Biochemist: The target is the ribosomal subunit interface protein from Bacteroidales: MNVRIKAIHFEIADRLVNFINKKTERIGRRNPEIDTFDVNLNLIKPETALNKEVTIRVAIPQNGEIVASKTADTFEEAFDVAVEAVEKQLEKRAARNK

The starting antibody Fv, with heavy (HC) and light (LC) chains each numbered sequentially, is: VH: QVQLQESGPGLVKPSETLSLTCTVSGGSISSSSYSWGWIRQPPGKGLEWIGSIYSDGFTLYNPSLKSRVTISVDTSKNQFSLKMNSMTAADTAVYYCARAPQDEIDLNLNKYKGGIHYWGQGTLVTVSS VL: QSALTQPPSVSGAPGQRVAISCTGSSADDDDDITVHWYQQLPRTAPKLLIYGNKYRASGVPDRFSGSQSGTSASLVITGLQPEDEADYFCQSWDLDINARVFGTGTKVTVL

Co-folded model of the target and the binder:
Amino acid sequence: MNVRIKAIHFEIADRLVNFINKKTERIGRRNPEIDTFDVNLNLIKPETALNKEVTIRVAIPQNGEIVASKTADTFEEAFDVAVEAVEKQLEKRAARNK
Amino acid sequence: QVQLQESGPGLVKPSETLSLTCTVSGGSISSSSYSWGWIRQPPGKGLEWIGSIYSDGFTLYNPSLKSRVTISVDTSKNQFSLKMNSMTAADTAVYYCARAPQDEIDLNLNKYKGGIHYWGQGTLVTVSS
Amino acid sequence: QSALTQPPSVSGAPGQRVAISCTGSSADDDDDITVHWYQQLPRTAPKLLIYGNKYRASGVPDRFSGSQSGTSASLVITGLQPEDEADYFCQSWDLDINARVFGTGTKVTVL
Repeated sequence: MNVRIKAIHFEIADRLVNFINKKTERIGRRNPEIDTFDVNLNLIKPETALNKEVTIRVAIPQNGEIVASKTADTFEEAFDVAVEAVEKQLEKRAARNK
Repeated sequence: QVQLQESGPGLVKPSETLSLTCTVSGGSISSSSYSWGWIRQPPGKGLEWIGSIYSDGFTLYNPSLKSRVTISVDTSKNQFSLKMNSMTAADTAVYYCARAPQDEIDLNLNKYKGGIHYWGQGTLVTVSS
Repeated sequence: QSALTQPPSVSGAPGQRVAISCTGSSADDDDDITVHWYQQLPRTAPKLLIYGNKYRASGVPDRFSGSQSGTSASLVITGLQPEDEADYFCQSWDLDINARVFGTGTKVTVL
């Protein structure tokens, strides 16, 4: 699984990179069919609540793309909620194909 | 070989507005992969980030300066500009324009993009009555 | 905004090793700081040396290296040369105020 992270409108620190990496390793073990896992971190409005946006794009060969986008007061929280949405979509696809 | 060059007045009176322009050559200011910033350095002192503008028009300013700073882009001239209101003697500094890439990490290739790779030569602005 | 503390000066003889620390004043000791390092030769603009704690910018010699542990980062110069006499600044991002923050600066003197 190939993981790429972009930070838009801010500079990312290793703490957040390590947080994302740890979570994506778990997801990759549970979902070996995933080819790419793209994480876009976007600071929307620096002085407002809910200004941290995480967009996750998951590519699965021959099964299209899953996208989830969430906002929160921290990137860690937005990432966790976005991952949960992606995992629910993966479960739905697995159920349909069985 | 992107090059950045500051231009504007070297002398500003107290309470007046500083206006500086950065001319970009060897690359496009419209590129989505970069931010364009202003940094200043009082003589003999450290560096202070003033603010940045992104290709999508998003701006960020140093909170200590935000109330009196505006950064803008003129894509037709391949330039970006700084306006700073209410200048005082404490604002005497060398002013640099700069370009930084959008932070990007590829965990598989152990690759990282970041940091301010391109700086203008700097222009001294003196605030004096 | 958060301060990045550097020693005011360090010195070494030609060929020796010097190290420059950059320490964040963030509230959390377990924060993993990420810094960029800049060299400023007399009367010139800063030049990027190291980005993302450890990656050398294009054209930067191997004798410059960077590392990080917790809230502190370090720039190391081995094989010190007379032309390395300059000011050195670290820079990070303050997530609380959404701002670039530069360190206090370190003057390297070659004896």

Structural biologist: All the structures and binding effects here are computed estimates that experiments would have to confirm.

Biochemist: How does HC Phe58→Tyr/HC Leu107→Val/HC Tyr112→Leu rate: does it help, hurt or stay neutral?

Structural biologist: It is predicted to hurt. HC Tyr58 gains a hydrogen bond to the target's Ile44 backbone but loses packing against Leu43 and Pro46. HC Val107 keeps its backbone bond to target Val3, yet the shorter side chain no longer reaches Ile5 or Asn21. That lost packing may be the cost, since HC Tyr112 only grazes the target.

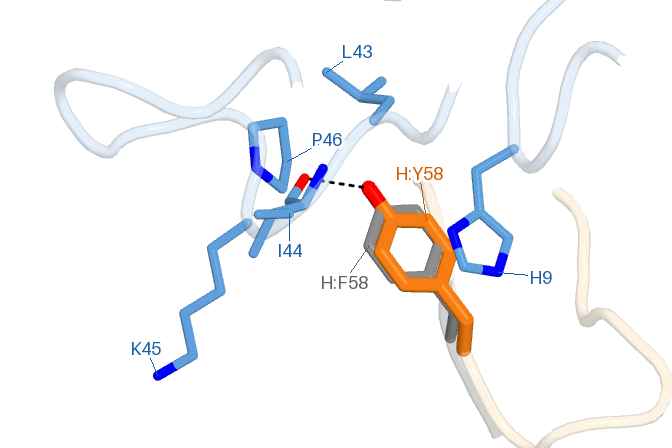
HC Phe58→Tyr near target His9 and Leu43 to Pro46, with the old side chain gray, the new one orange and target residues blue. Each close-up shows one of several predicted models, with close polar atoms joined by dashes; the description keeps to bonds found in a majority of the models.

Biochemist: Does the HC Leu60→Phe/LC Asp31→Glu/LC Leu95→Ala variant bind more tightly than the starting design?

Structural biologist: No, about as tightly in the predictions. HC Phe60 adds contact with target His9, while LC Glu31 loses the salt bridge to target Arg15 and LC Ala95 lets go of target Phe10. Gain and losses may cancel.

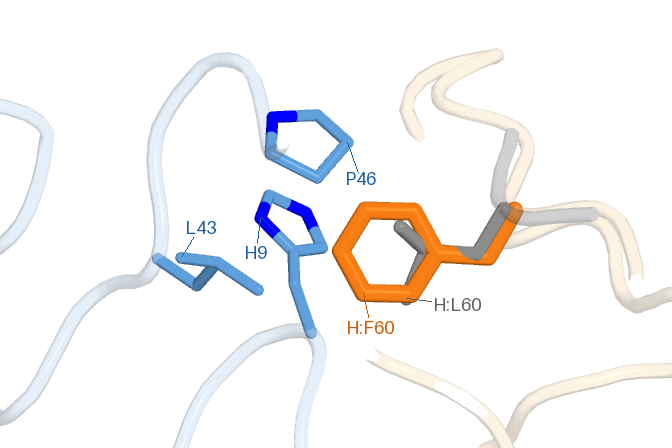
HC Leu60→Phe beside target His9, Leu43 and Pro46.

Biochemist: Could you say whether HC Asp106→Glu/LC Asp28→Leu/LC Asp32→Gly is favourable for binding?

Structural biologist: It is predicted to be neutral. The longer HC Glu106 forms a salt bridge with target Arg4, perhaps offsetting the loss of LC Asp32's packing and its hydrogen bond to target Asn18. LC position 28 is peripheral either way.

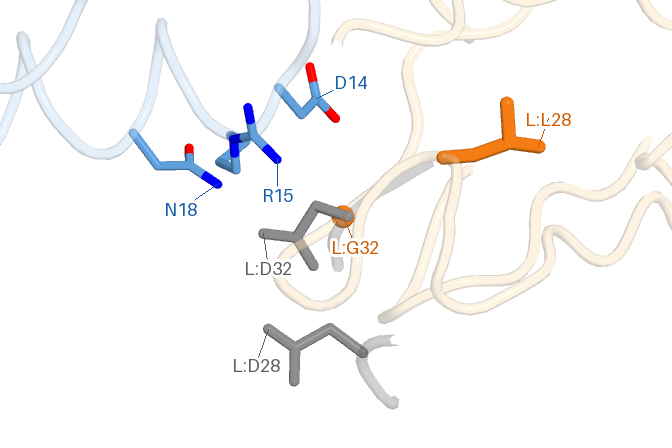
LC Asp32→Gly/LC Asp28→Leu with target Asp14, Arg15 and Asn18.

Biochemist: Up, down or flat: binding after HC Phe58→Val/LC Asp32→Thr/LC Asn98→Gly?

Structural biologist: Predicted binding is sharply down, and the pose shifts. None of the new residues holds a steady contact. In CDR-H2, the HC Phe58 ring spans target His9, Leu43, Ile44 and Pro46, a patch valine is probably too small to cover.

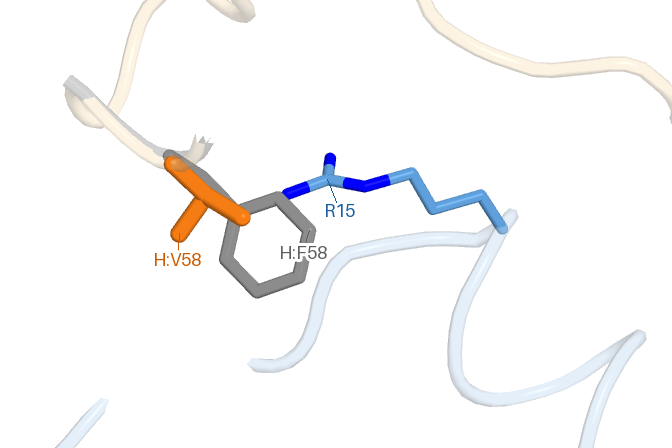
HC Phe58→Val, with the old binder laid onto the new pose and target Arg15 drawn.

Biochemist: Rate HC Asp56→Tyr/LC Ser92→Asp/LC Arg100→Ser: helps, hurts or neutral?

Structural biologist: It hurts computed binding badly, and no reliable pose emerges to explain why. The mutations remove HC Asp56's hydrogen bond to target His9 and LC Arg100's salt bridge to target Glu11. LC Asp92 could also repel that glutamate.

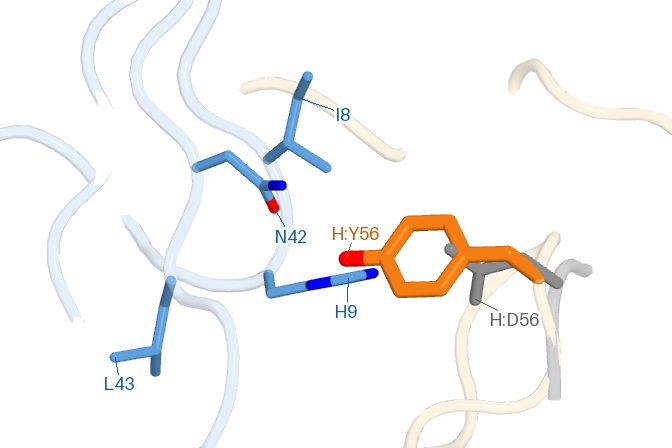
HC Asp56→Tyr, laid onto the earlier design's pose, near target Ile8, His9, Asn42 and Leu43.

Biochemist: Does HC Tyr54→Glu/HC Phe58→Val/LC Asp32→Leu bind more tightly than the best design so far, still the starting one?

Structural biologist: No, it is expected to bind far less tightly. Its pose is too uncertain to read, but losing the aromatic rings at HC 54 and 58, which rest against target His9, is a plausible cause. LC Leu32 also lacks aspartate's hydrogen-bonding side chain.

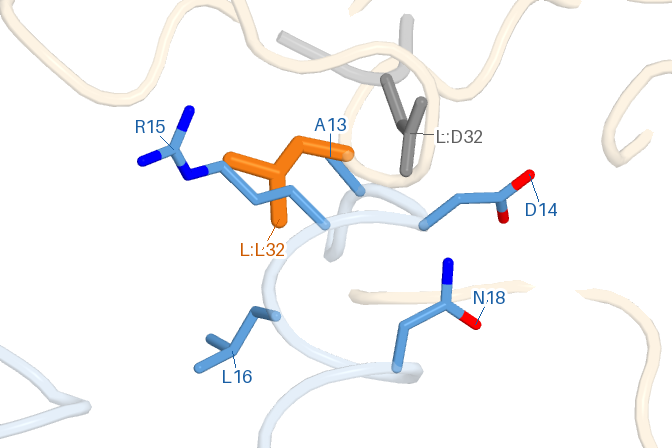
LC Asp32→Leu, laid onto the earlier design's pose, near target Asp14, Arg15 and Asn18.

Biochemist: Is HC Asp106→Gly/LC Asp28→Glu/LC Asn98→Tyr a favourable change?

Structural biologist: No, the prediction is strongly unfavourable. LC Tyr98 adds contact with target Phe10 and Lys52, but HC Gly106 gives up target Arg4, and HC Leu107 loses its backbone bond to target Val3. CDR-H3 pairs with the target's first strand, and a flexible glycine may loosen that pairing.

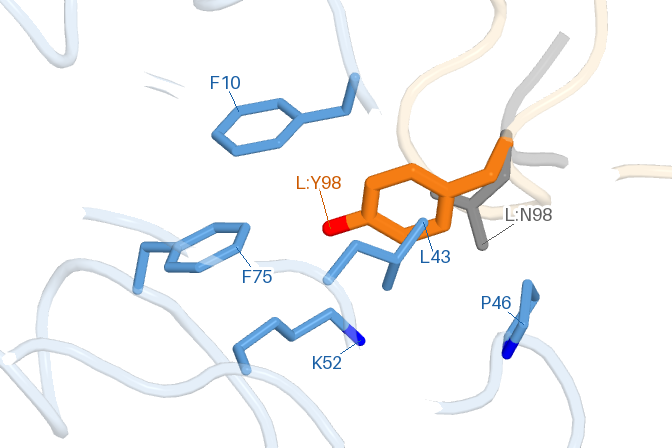
LC Asn98→Tyr among target Phe10, Leu43, Pro46, Lys52 and Phe75.

Biochemist: After HC Asp103→Ile/LC Asp32→Gly/LC Trp93→Phe, is binding up, down or flat?

Structural biologist: Up, as modelled, so this becomes the best design so far. HC Ile103 keeps the backbone bond to target Ala7 and now lies against that residue too. It gives up a hydrogen bond to target Ile12 but removes a negative charge beside Glu11, probably easing repulsion. LC Gly32 bonds backbone to backbone with target Asp14 and Arg15, while LC Phe93 retains tryptophan's contacts. No single mutation can take the credit.

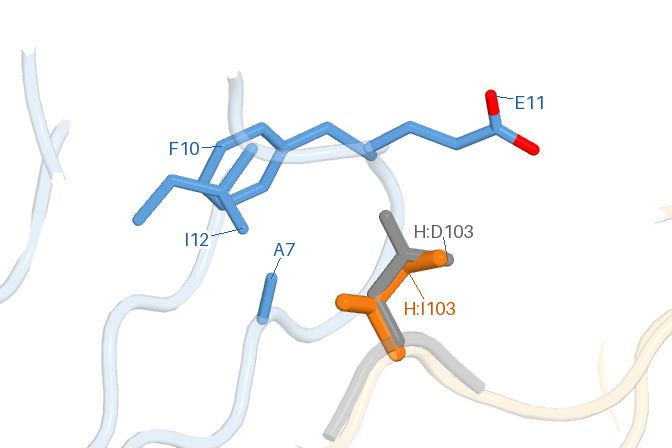
HC Asp103→Ile beside target Ala7, Phe10, Glu11 and Ile12.

Biochemist: On that new background, does HC Leu60→Ile/LC Gly32→Leu/LC Leu95→Phe help, hurt or do neither?

Structural biologist: It hurts predicted binding. LC Leu32 trades glycine's backbone bonds for packing, likely a poor exchange against the target's charged Asp14 and Arg15. HC Ile60 loses target Pro46, and LC Phe95 reaches nothing new.

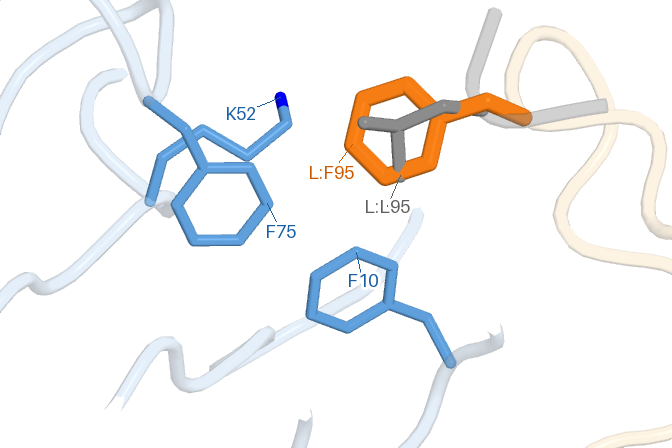
LC Leu95→Phe with target Phe10, Lys52 and Phe75.

Biochemist: Does HC Gln102→Glu/LC Thr34→Asp/LC Ala57→Pro bind more tightly than the best design so far?

Structural biologist: No, less tightly, by prediction. In CDR-L1, LC Thr34 hydrogen-bonds to both the backbone and side chain of target Asp14. Aspartate keeps the backbone bond but sets acid beside acid, a likely penalty. HC Glu102 loses glutamine's faint contacts, and LC position 57 stays out of the interface.

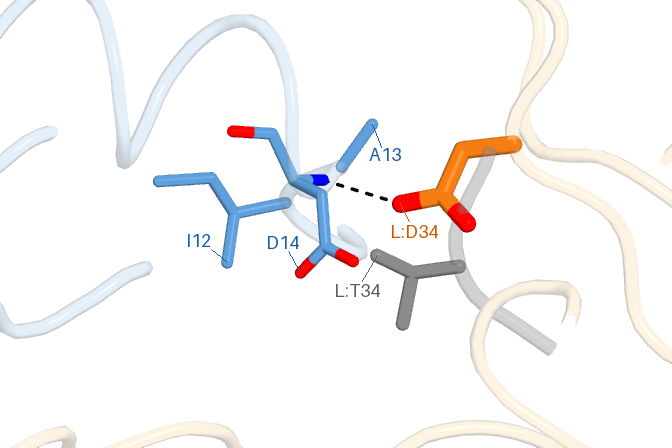
LC Thr34→Asp next to target Ile12, Ala13 and Asp14.

Biochemist: Would HC Ile103→Val/LC Thr34→Phe/LC Leu95→Asp be favourable?

Structural biologist: No, it is computed to be unfavourable. HC Val103 falls short of target Ile12, and LC Phe34 has no hydroxyl for target Asp14, whose bonds to LC Gly32 and LC Asn53 also disappear. LC Asp95 swaps packing against target Phe10, Lys52 and Phe75 for contact with Ala13 and a salt bridge to Arg15, apparently too little compensation.

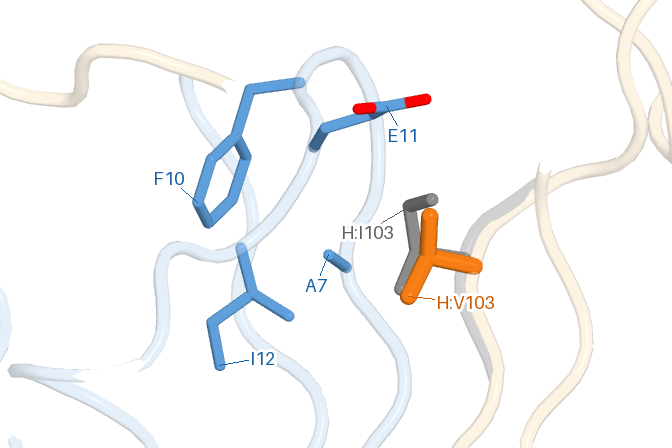
HC Ile103→Val with target Ala7, Phe10, Glu11 and Ile12.

Biochemist: Up, down or flat for HC Asp56→Ser/HC Phe58→Val/LC Arg100→Gly?

Structural biologist: Far down, in the predictions. HC Ser56 still bonds to target His9, but HC Val58 loses target Leu43 and Ile44. Target Glu11 loses its salt bridge with LC Arg100 and its hydrogen bond with LC Gln91. Either site could account for the drop.

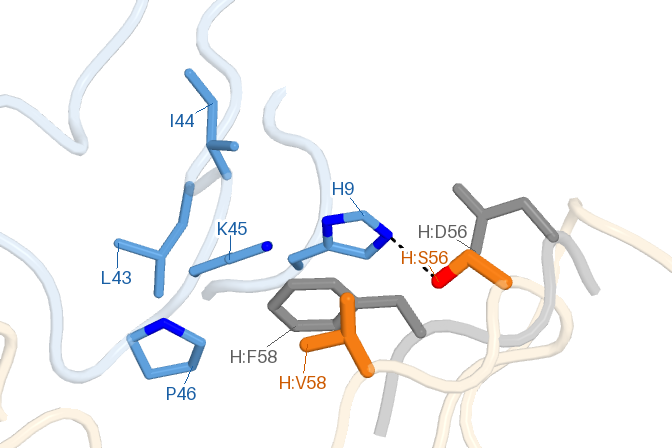
HC Phe58→Val/HC Asp56→Ser near target His9 and Leu43 to Pro46.

Biochemist: How would you rate HC Gln102→Val/HC Asn110→Asp/LC Asp31→Gly?

Structural biologist: It is predicted to help, and all three mutations carry forward. Where glutamine only brushes the target strand, HC Val102 settles against target Lys6 and Ile8. Valine suits extended backbones and nonpolar neighbours, and contacts at the other two positions are unchanged, so it is the likeliest contributor, though no variant isolates it.

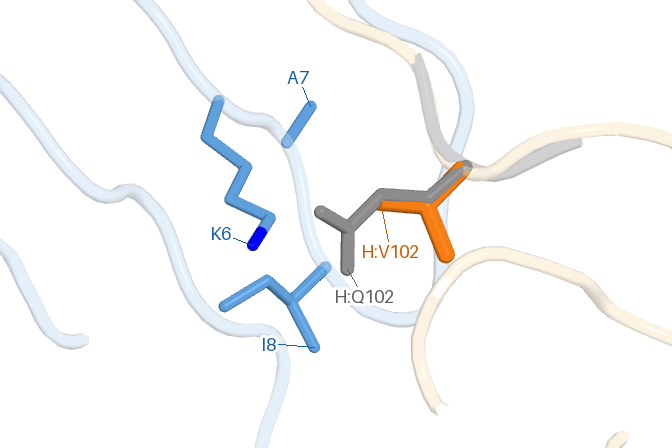
HC Gln102→Val alongside target Lys6, Ala7 and Ile8.

Biochemist: Does HC Tyr54→His/HC Phe58→Tyr/HC Asn108→Ser bind more tightly than that new best design?

Structural biologist: No, about as tightly, as modelled. Both new rings still meet target His9. HC Tyr58 now keeps all of phenylalanine's packing and adds hydrogen bonds to the target backbone, so tyrosine seems tolerable here. HC Ser108 exchanges a bond to target Met1 for one to Asn2.

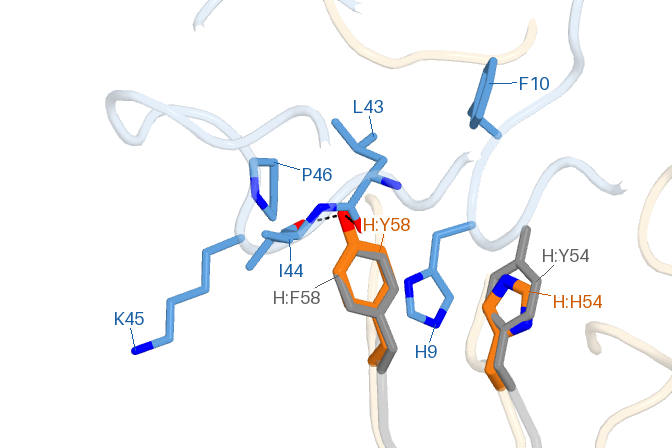
HC Phe58→Tyr/HC Tyr54→His near target His9, Phe10 and Leu43 to Pro46.

Biochemist: Is HC Phe58→His/HC Ile103→Val/LC Phe93→His favourable for binding?

Structural biologist: No, the predicted effect is unfavourable. HC His58 touches target His9 and Lys45 but leaves Leu43, Ile44 and Pro46, while HC Val103 loses packing against target Ala7 and Ile12. LC His93 keeps the same partners. Reduced hydrophobic contact is a reasonable explanation.

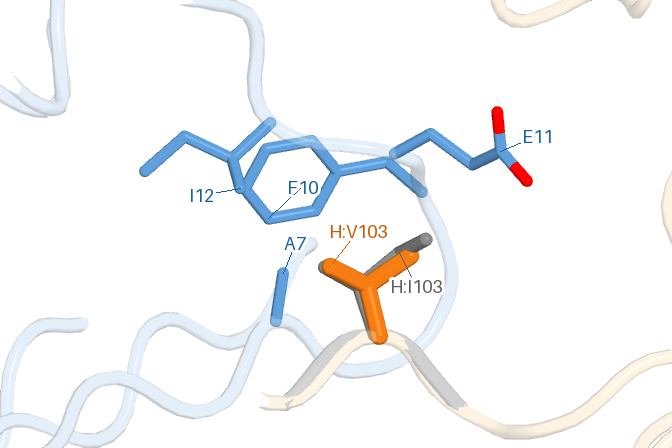
HC Ile103→Val beside target Ala7, Phe10, Glu11 and Ile12.

Biochemist: And binding after HC Ser33→Asp/HC Leu109→Lys/LC Asn98→Leu: up, down or flat?

Structural biologist: Predicted binding is flat, so these mutations are not kept. Neither HC position engages the target before or after. LC Leu98 retains target Leu43 and adds Pro46, with no evident benefit.

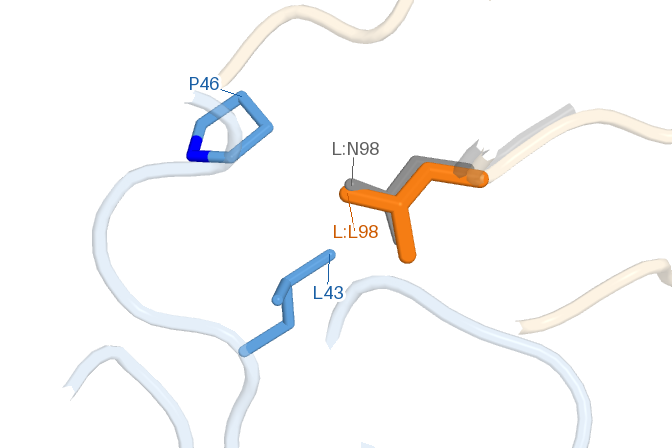
LC Asn98→Leu with target Leu43 and Pro46.

Biochemist: Which design is best overall?

Structural biologist: The one carrying HC Gln102→Val/HC Asp103→Ile/HC Asn110→Asp/LC Asp31→Gly/LC Asp32→Gly/LC Trp93→Phe. It is predicted to be far better than the start, with a confidently modelled interface: VH: QVQLQESGPGLVKPSETLSLTCTVSGGSISSSSYSWGWIRQPPGKGLEWIGSIYSDGFTLYNPSLKSRVTISVDTSKNQFSLKMNSMTAADTAVYYCARAPVIEIDLNLDKYKGGIHYWGQGTLVTVSS VL: QSALTQPPSVSGAPGQRVAISCTGSSADDDGGITVHWYQQLPRTAPKLLIYGNKYRASGVPDRFSGSQSGTSASLVITGLQPEDEADYFCQSFDLDINARVFGTGTKVTVL

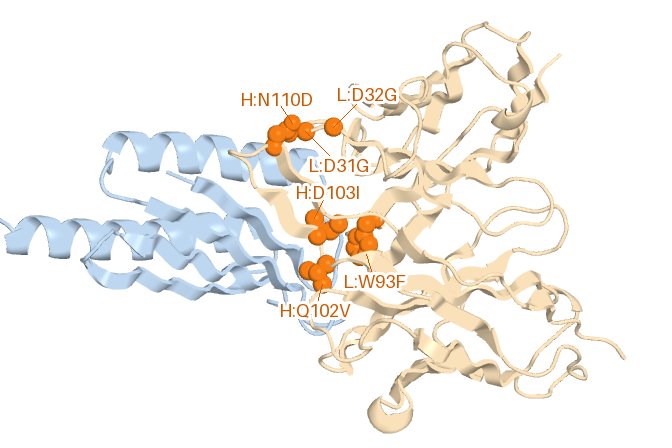
The whole final complex, with the target pale blue, the binder pale orange and side chains that differ from the start as orange spheres.

Biochemist: What does this target want from a binder?

Structural biologist: The mutations come in groups, so each position's role is an inference. The predictions favour HC residues 103, 105 and 107 pairing their backbones with target Ala7, Ile5 and Val3, supported by nonpolar side chains: HC Val102, Ile103 and Leu107. They favour a ring at HC 54 against target His9, and phenylalanine or tyrosine at HC 58 over the target's Leu43 to Pro46 patch.

The target's acids do best with polar partners: LC Arg100 and LC Gln91 for Glu11, and LC Thr34 and LC Asn53 for Asp14. Glycine suits LC 32, while LC Phe93 and LC Leu95 cover target Phe10.

The predictions argue against acids close to target Glu11 or Asp14, losing LC Arg100, valine at HC 58, trimming HC 103 or 107 to valine, and glycine within the paired stretch of CDR-H3.